# Binding 50S Ribosomal Protein L17: A Minibinder, Swap by Swap

The target is bacterial 50S ribosomal protein L17.

Target sequence: MRHKRNLSKLGRPTDQRVALVRNQVSKLFEHGYINTTLPRAKAVRSEAEKLITKARRGDLGSIRQCARKLPTKQSLRALLRNVAPALVDKNQGGYTQIAKIKYRRGDGALIVRLSLTDYGT

Starting binder: DPEIEFLENYREILVGLAADVEEFMDATSPGDEEALAEARRRLAQIQANYDRTERELERLRNQ

Computed backbone of the complex, before any changes:
């Protein structure tokens, strides 16, 4: 019987990675930027831009989906009050930018700043 | 109840959004008719979303 294998997926590393990305997305929305490794910045960018697109639709269903993916009330408030309204163009995507900072000592990982375009204007 | 908590939070956000749009309108030149018309459309959408959120909260609280 294969039914028990589905239950064994609870608490797996993929769930932990999703939670880490969502926490970083929350910080991006609350502060306008994060500093992290390039691979993590790309993952956070992908998720953040999806949420921004949903927030710009503005229907209750899309907002509920944003709330499900954001761990704090503050991050949803930041998304809806500060982030989505501040993006003046109507482009799909292009809400963020990545800039190189440095190579980290030890492992040589590229540290970048992922920031929201026009945040805080 | 998570749905009630979400709707209460969203209602507060909508109040803040309405205030933000009203502040924009107050700062906008009266002659900029296109910007004012867009702001009025946004305010109407915010009010409609607020009213729908209020109805859903009432429904859930009266179960």
């Amino acid at each position: 019987m294969r039914h028990k294998r589905n239950l064994s997926k609870l608490g797996r590393p993929t769930d932990q990675r999703v939670a880490l990305v969502r926490n970083q997305v929350s910080k991006l929305f609350e502060h306008g930027y994060i500093n992290t490794t390039l691979p993590r910045a790309k993952a956070v960018r992908s998720e953040a831009e999806k949420l921004i697109t949903k927030a710009r639709r503005g229907d209750l269903g899309s907002i509920r989906q944003c709330a499900r993916k954001l761990p704090t009330k503050q991050s949803l408030r930041a998304l809806l009050r500060n982030v989505a309204p501040a993006l003046v163009d109507k482009n799909q995507g292009g809400y963020t930018q990545i800039a190189k900072i440095k190579y980290r000592r030890g492992d040589g990982a590229l540290i970048v700043r992922l920031s929201l375009t026009d945040y805080g204007t | 109840d998570p749905e009630i908590e979400f709707l209460e939070n969203y209602r507060e956000i909508l109040v803040g959004l309405a205030a933000d749009v009203e502040e924009f309108m107050d700062a906008t030149s009266p002659g900029d008719e296109e910007a004012l018309a867009e702001a009025r459309r946004r305010l109407a959408q915010i009010q409609a979303n607020y009213d729908r959120t209020e109805r859903e909260l009432e429904r859930l609280r009266n179960q």

Everything here is computed, not measured: a structure prediction model supplies the complexes, and each swap's effect comes from comparing the model's interface scores.

## Round 1: Y10M+R52E

Q: Y10 sits on the binder's helix 1 and R52 on its helix 2. The starting design is the first reference. Is the Y10M+R52E variant predicted to bind the target worse?

A: No, better, by prediction. M10 keeps all three of Y10's neighbors, target L60, I63 and L80. E52 now rests against target L60, which R52 only grazed, and binder Q45 gains target G58, while I13 loses R81. An acid may simply suit this arginine-rich surface better than another arginine, though the two swaps aren't separated. Both carry forward.

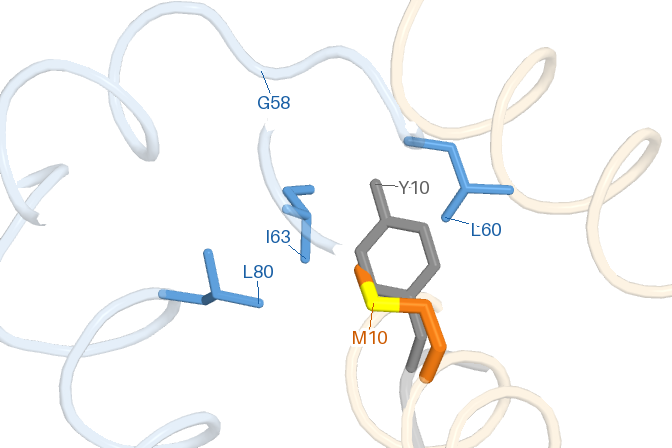
Y10M beside target G58, L60, I63 and L80, with the old side chain in gray, the new one in orange and the target's residues in blue. Only one of the repeated predictions is pictured each time, with dashes for its possible hydrogen bonds; only those that persist from model to model count as bonds in the text.

## Round 2: E3Y+F6M+E12Y+E52Q

Q: Three of these swaps are on helix 1, and E52Q is on helix 2. Is the set a predicted upgrade over the reference for binding?

A: No, it's a large predicted downgrade. In the reference, E3 and E12 form salt bridges with target R64 and R77, F6 nestles among L60, I63, R64, A67 and L76, and E52 touches L60. For the variant, the model settles on no reliable pose, so there are no new contacts to compare. Losing three negative charges against a basic target is a plausible cause. The reference stays.

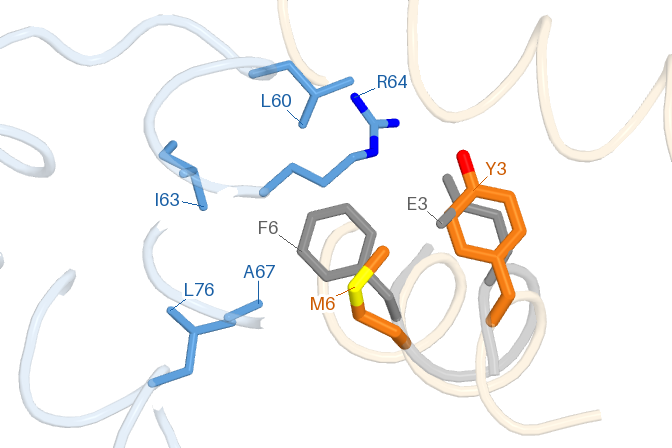
F6M and E3Y, with the variant laid onto the earlier design's pose, near target L60, I63, R64, A67 and L76.

## Round 3: M10W+E38R

Q: M10 is on helix 1, and E38 is on helix 2. Would M10W+E38R be a predicted gain or loss for binding to the target?

A: A loss, the model expects. W10 keeps target I63 and L80 but gives up L60, which binder L7 picks up. I13 gains R81, and Q45 loses G58. Position 38 has no steady contact before or after. The contacts nearly balance, so they don't explain the result; the added positive charge may count against the design. Neither swap is kept.

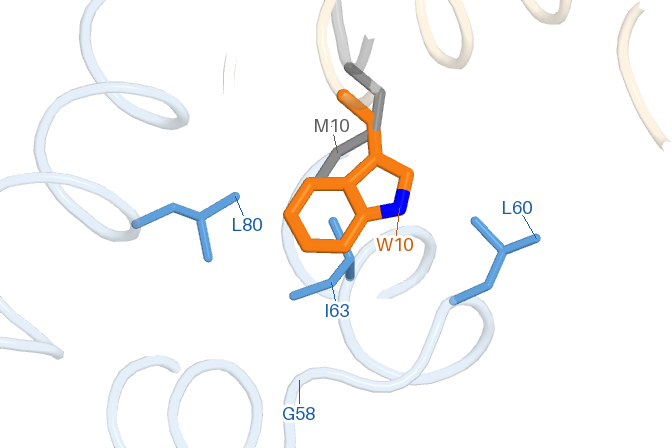
M10W beside target G58, L60, I63 and L80.

## Round 4: E3N+F6A+M10Q+N49D

Q: Here are three helix 1 swaps and one, N49D, on helix 2. Indicate whether they raise, lower or preserve predicted binding.

A: They lower it sharply, by prediction. The binder lands in a different pose, and none of the four new side chains has a steady target contact. Gone are E3's salt bridge with R64, F6's and M10's greasy contacts, and N49's hydrogen bond to the backbone of G58. Small or polar side chains probably can't replace what F6 and M10 supply. The reference stands.

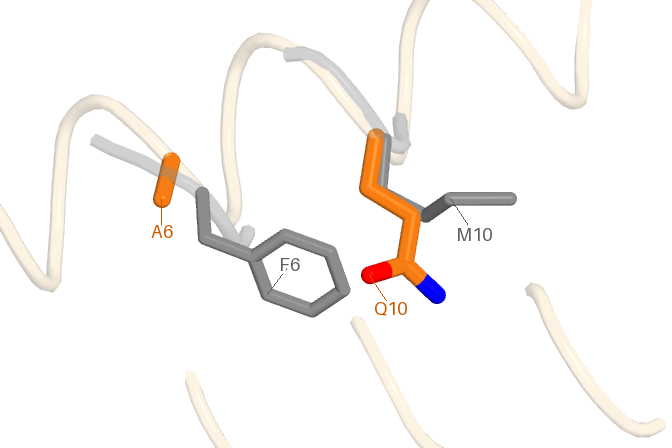
F6A and M10Q, with the old binder laid onto the new pose and no target residue close enough to be drawn.

## Round 5: D1S+N9F+M10W+D26A

Q: D1 lies in the loop before helix 1; the other three positions are on that helix. Would you be so kind as to tell me whether this variant is predicted to bind more tightly or more loosely than the reference?

A: More tightly, by prediction. N9 touches only target K73, whereas F9 reaches K73, L76 and R77. W10 again holds I63 and L80 without L60, while L7 gains L60. I13 trades L76 for R81, and Q45 loses G58. Positions 1 and 26 have no steady contact either way. The larger greasy surface at position 9 is a likely contributor, but the swaps came together. All four carry forward.

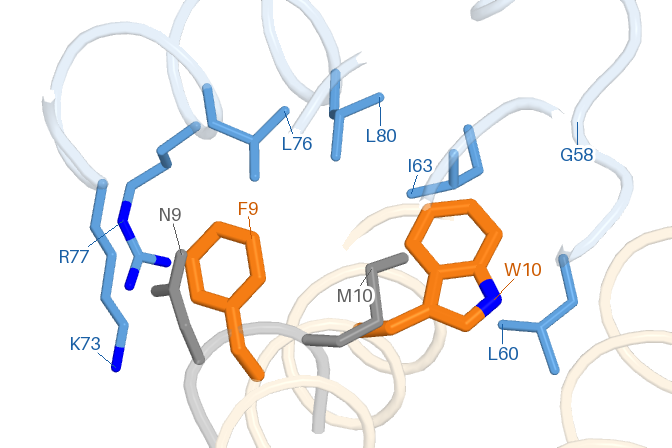
M10W and N9F beside target G58, L60, I63, K73, L76, R77 and L80.

## Round 6: W10F+E12D

Q: Both positions are on helix 1. Is the W10F+E12D variant predicted to bind the target worse?

A: No, about equally, the model suggests. F10 holds I63 and L80 and recovers L60. D12, one carbon shorter than E12, loses the salt bridge with target R77. The gain and the loss may offset each other. The reference keeps W10 and E12.

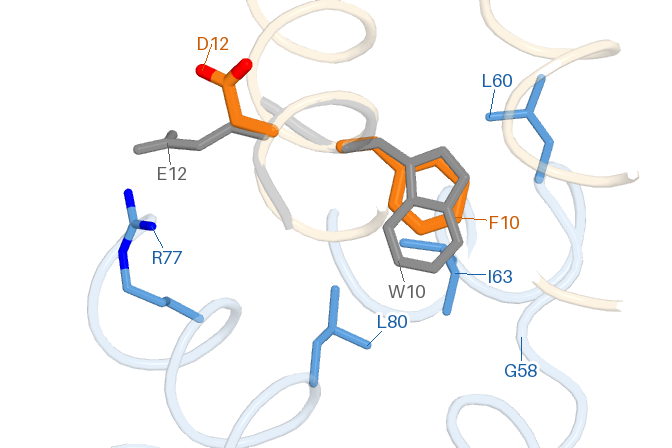
W10F and E12D beside target G58, L60, I63, R77 and L80.

## Round 7: G16M+D20Y

Q: These two are also on helix 1. Is G16M+D20Y a predicted upgrade over the reference?

A: No, it's a steep predicted downgrade. M16 rests on target R81, which G16 only grazed. Y20 touches A84 and P85 but gives up D20's salt bridge with R81. W10 gains L60, and L17 moves from R81 to A84 and L87. Greasy contacts increase, yet the prediction falls, perhaps because an acid opposite R81 is worth more. Neither swap is kept.

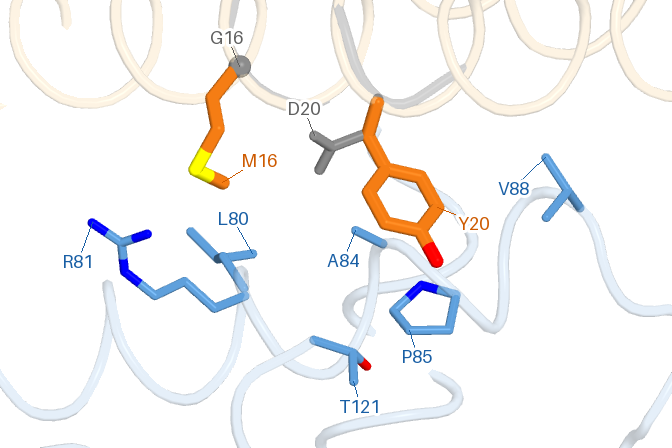
D20Y and G16M, with the old binder laid onto the new pose, near target L80, R81, A84, P85, V88 and T121.

## Round 8: L17D+R42L

Q: L17 is on helix 1, and R42 is on helix 2. Would this pair be a predicted gain or loss for binding?

A: A loss, by prediction. D17 replaces L17's greasy contact with a salt bridge to the same residue, target R81. L42 loses R42's slight touch on V88, and N49 loses its hydrogen bond to G58's backbone. W10 gains L60, and G16's backbone gains a hydrogen bond to R81. Since D20 already pairs with R81, a second acid there may add little. The reference stays.

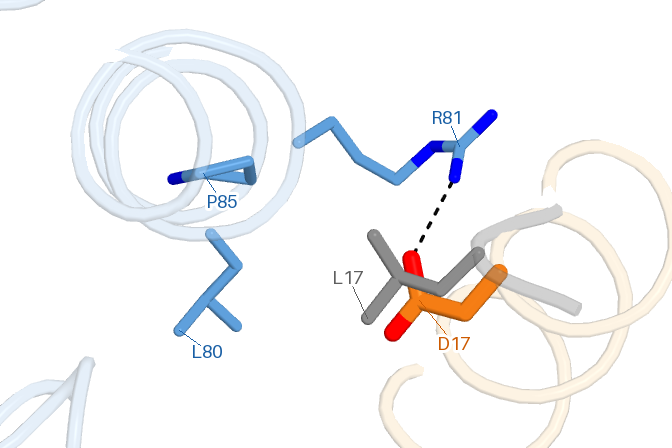
L17D beside target L80, R81 and P85.

## Round 9: F9H+D20E

Q: Both swaps are on helix 1. Indicate whether they raise, lower or preserve predicted binding.

A: They lower it, the model predicts. The pose shifts. H9 loses F9's contacts with K73, L76 and R77, and E20 loses the salt bridge with R81, only brushing P85. F6 exchanges L60, R64 and A67 for L76 and L80, while W10 gains a hydrogen bond to G58's backbone. Histidine is more polar than phenylalanine, which may suit this spot poorly. F9 and D20 remain.

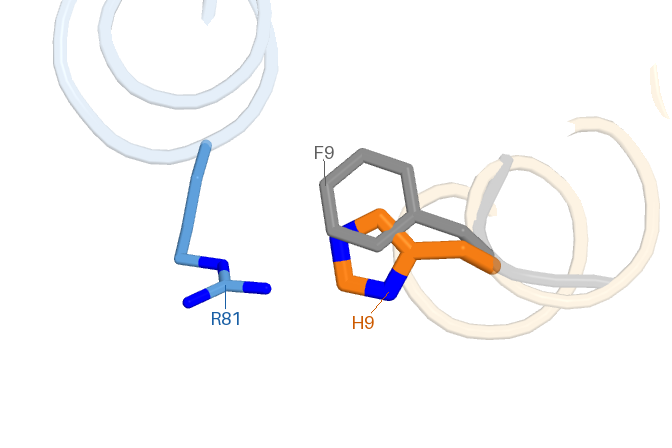
F9H, with the old binder laid onto the new pose, near target R81.

## Round 10: F6W+L7G+R42I+E56D

Q: Two swaps are on helix 1 and two on helix 2. Would you kindly say whether this variant is predicted to bind more tightly or more loosely than the reference?

A: Far more loosely, by prediction. The reference has F6 against L60, I63, R64 and A67, L7 against L60, and slight touches from R42 to V88 and E56 to R64. The variant has no pose the model trusts, so its contacts can't be read. Glycine offers no side chain to replace L7's greasy one, which may be part of the trouble. Nothing is kept.

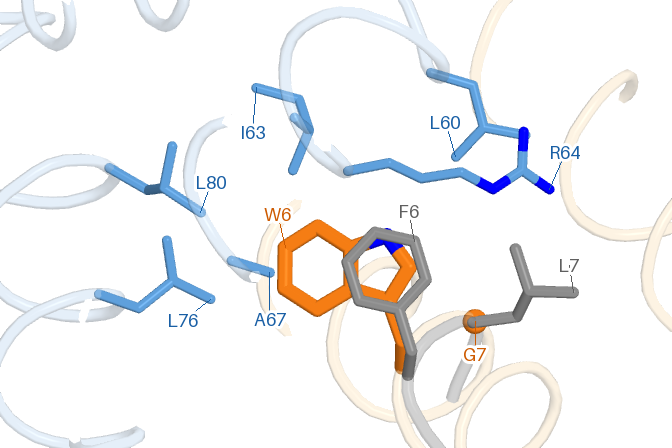
F6W and L7G, with the variant laid onto the earlier design's pose, near target L60, I63, R64, A67, L76 and L80.

## Round 11: I13M+N49S+E52R+E56R

Q: I13 is on helix 1; the others are on helix 2. Is this variant predicted to bind the target worse?

A: Yes, far worse, by prediction. M13 keeps I13's contacts with R77, L80 and R81. S49 loses the hydrogen bond to G58's backbone, and R52 loses L60. R56 reaches L60 but brings a like charge close to target R64. W10 gains L60. Two acids turned into arginines on a basic surface look like the likeliest problem. The reference holds.

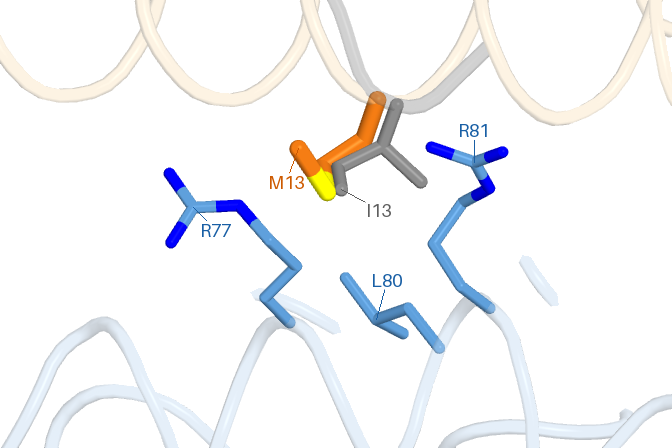
I13M beside target R77, L80 and R81.

## Round 12: I13A+E34D

Q: I13 is on helix 1, and E34 is on helix 2. Is the pair a predicted upgrade?

A: No, it's a predicted downgrade. A13 only grazes R81, where I13 rests on R77, L80 and R81. Position 34 has no steady contact in either version, so the lost greasy bulk at position 13 is the likelier reason. I13 stays.

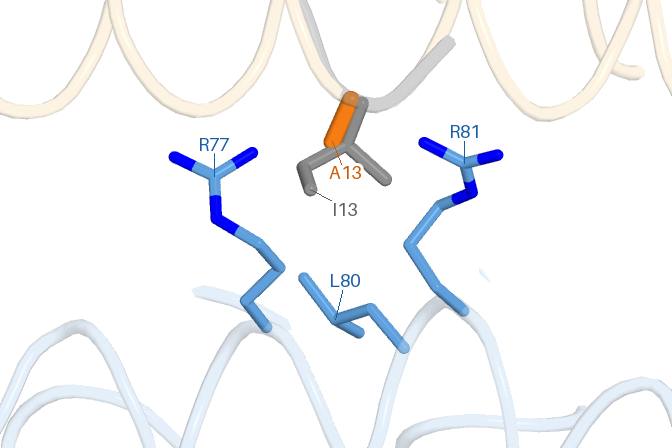
I13A beside target R77, L80 and R81.

## Round 13: E3K+F6I+L7K+I13V

Q: All four swaps are on helix 1. Would they be a predicted gain or loss for binding?

A: A large loss, by prediction. The model again finds no dependable pose, so only the old contacts are known: E3's salt bridge with R64, F6's and L7's greasy contacts, and I13's hold on R77, L80 and R81. Lysine at position 3 would put a positive charge where an acid pairs with an arginine, a likely handicap. The reference is unchanged.

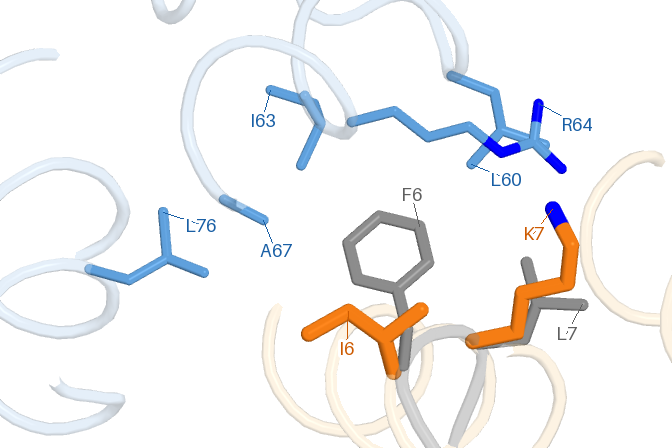
F6I and L7K, with the variant laid onto the earlier design's pose, near target L60, I63, R64, A67 and L76.

## Round 14: F6Y+N49T

Q: F6 is on helix 1, and N49 is on helix 2. Indicate whether F6Y+N49T raises, lowers or preserves predicted binding.

A: It lowers it sharply, the model predicts. Y6 leaves L60, I63, R64 and A67 and touches only K73, while F9 loses L76. T49 keeps the hydrogen bond to G58's backbone and adds D59 and L60. With position 49 holding up, suspicion falls on F6Y, whose added hydroxyl may not suit a greasy pocket. Both swaps are dropped.

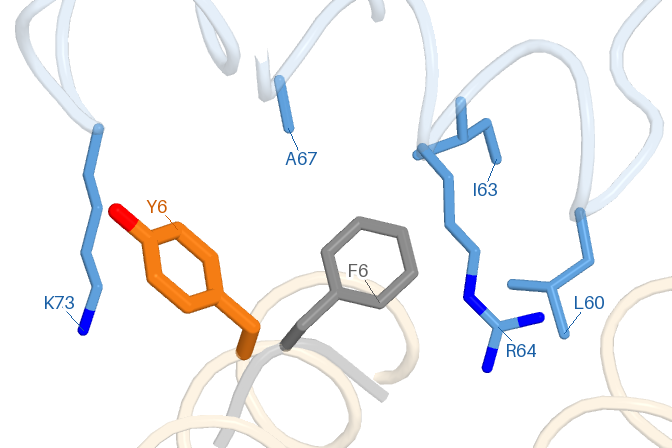
F6Y beside target L60, I63, R64, A67 and K73.

## Round 15: L7F+L17F+E52K+E56D

Q: Two swaps are on helix 1 and two on helix 2. Would you be so good as to say whether this variant is predicted to bind more tightly or more loosely?

A: More loosely, by prediction. F7 keeps L60, and F17 holds R81 and adds L80. K52 loses L60, D56 loses its slight touch on R64, and N49 loses its hydrogen bond to G58's backbone. W10 trades L80 for L60. The new lysine facing a basic target is a plausible culprit, though not an isolated one. The reference stays.

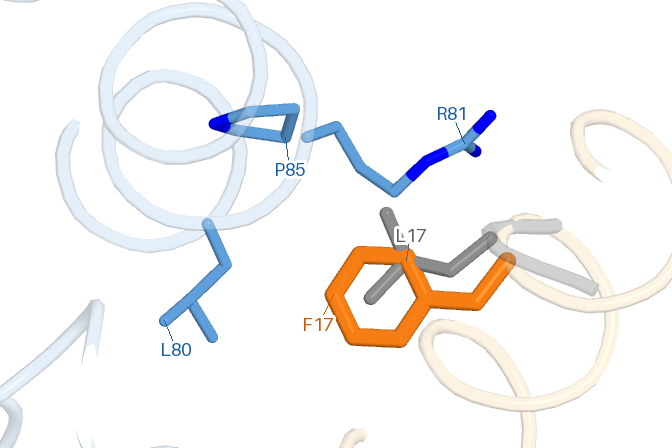
L17F beside target L80, R81 and P85.

## Round 16: E3D+I13W+G16Y+L17N

Q: All four are on helix 1. Is the variant predicted to bind worse?

A: Yes, far worse, by prediction. D3 loses the salt bridge with R64, and D20, though unswapped, loses its own with R81. W13 keeps L80 and R81 but not R77; Y16 and N17 have no steady contact. F9 trades K73 for L80, E5 gains a salt bridge with K73, and F24 gains L87. The lost charge pairs may outweigh the gains. Nothing carries forward.

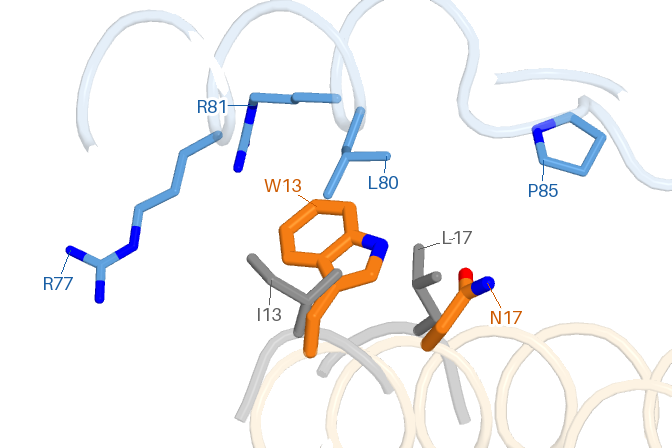
I13W and L17N beside target R77, L80, R81 and P85.

## Round 17: E3D+L17D

Q: Both swaps are on helix 1. Is the pair a predicted upgrade over the reference?

A: No, it's a predicted downgrade. D3, a shorter acid, loses the salt bridge with R64. D17 gains one with R81, and G16's backbone adds a hydrogen bond to R81, but N49 loses its bond to G58's backbone. As in round 8, swapping a greasy contact for a charge at position 17 doesn't appear to pay. E3 and L17 remain.

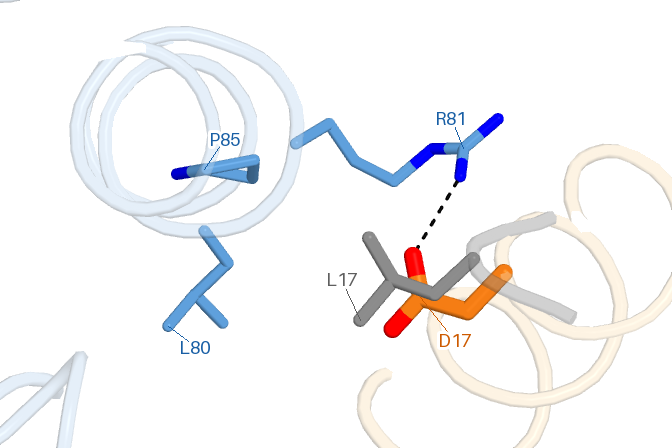
L17D beside target L80, R81 and P85.

## Round 18: F9M+N49F

Q: F9 is on helix 1, and N49 is on helix 2. Would this pair be a predicted gain or loss?

A: Neither one, by prediction. M9 keeps K73, L76 and R77. F49 gives up the hydrogen bond to G58's backbone but rests on R57, G58 and D59. F6 gains L76, W10 gains G58, and L17 gains P85. Those extra contacts bring no clear predicted benefit, and the contacts don't say why. The reference keeps F9 and N49.

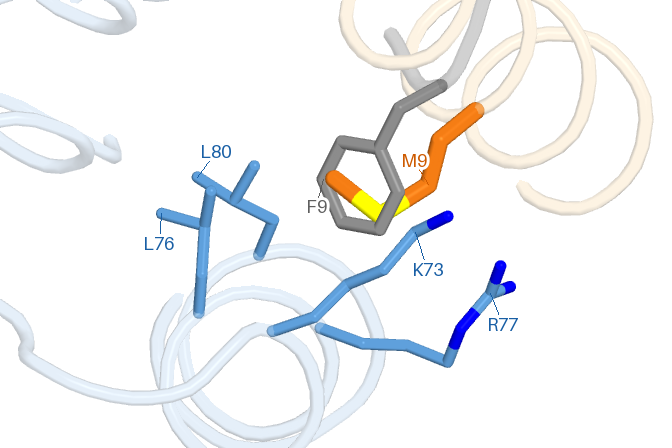
F9M beside target K73, L76, R77 and L80.

## Round 19: E23A+T53V

Q: E23 is on helix 1, and T53 is on helix 2. Indicate whether E23A+T53V raises, lowers or preserves predicted binding.

A: It raises it, the model predicts. V53 rests on target L60, where T53 has no steady contact. W10 gains G58, L17 gains P85, and Q45 gains a hydrogen bond to R56's backbone, while F6 loses L60. Position 23 touches nothing steadily in either version. Valine's greasier side chain probably helps beside a leucine. Both swaps are kept.

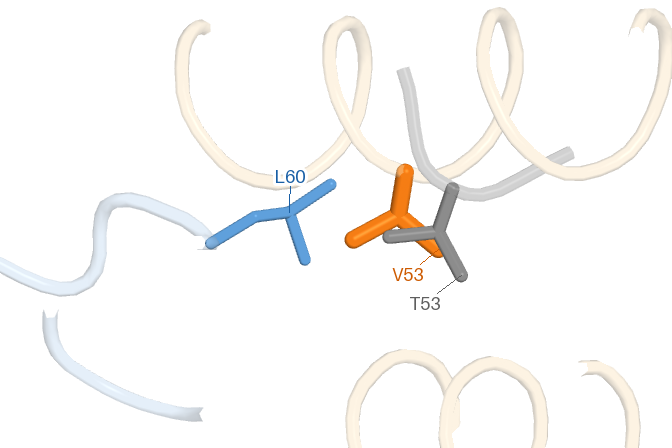
T53V beside target L60.

## The Design That Remains

The last reference is the overall best, predicted to bind far better than the starting design. It carries D1S, N9F, Y10W, E23A, D26A, R52E and T53V.

Final binder: SPEIEFLEFWREILVGLAADVEAFMAATSPGDEEALAEARRRLAQIQANYDEVERELERLRNQ

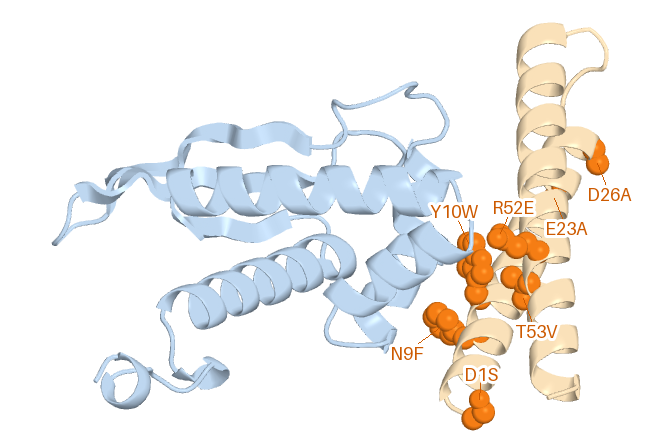
The whole final complex, with the target in pale blue, the binder in pale orange and the side chains that differ from the start as orange spheres.

## What This Target Wants from a Binder

The predictions favor a greasy face on helix 1 with acids around it. Position 6 wants phenylalanine: methionine, alanine, tryptophan, isoleucine and tyrosine all appear in far weaker predicted designs, with F6Y the most telling case. Position 9 favors phenylalanine or methionine over histidine, and position 10 accepts tryptophan or phenylalanine about equally. Leucine at 7 and 17 and isoleucine at 13 outlast every alternative, though mostly in mixed sets.

The acids answer the target's arginines. E3 pairs with R64 and D20 with R81, and every variant that changes either is predicted weaker, though never with that swap alone. On helix 2, E52 and V53 lie against L60, and E56 pairs with R64 in the final model. N49 bonds to the backbone of R57 and G58, but phenylalanine there, alongside F9M, costs nothing clear.

What to avoid, on these predictions, is new positive charge facing this basic surface, polar side chains in the greasy face, and trading an established salt bridge for extra greasy contact.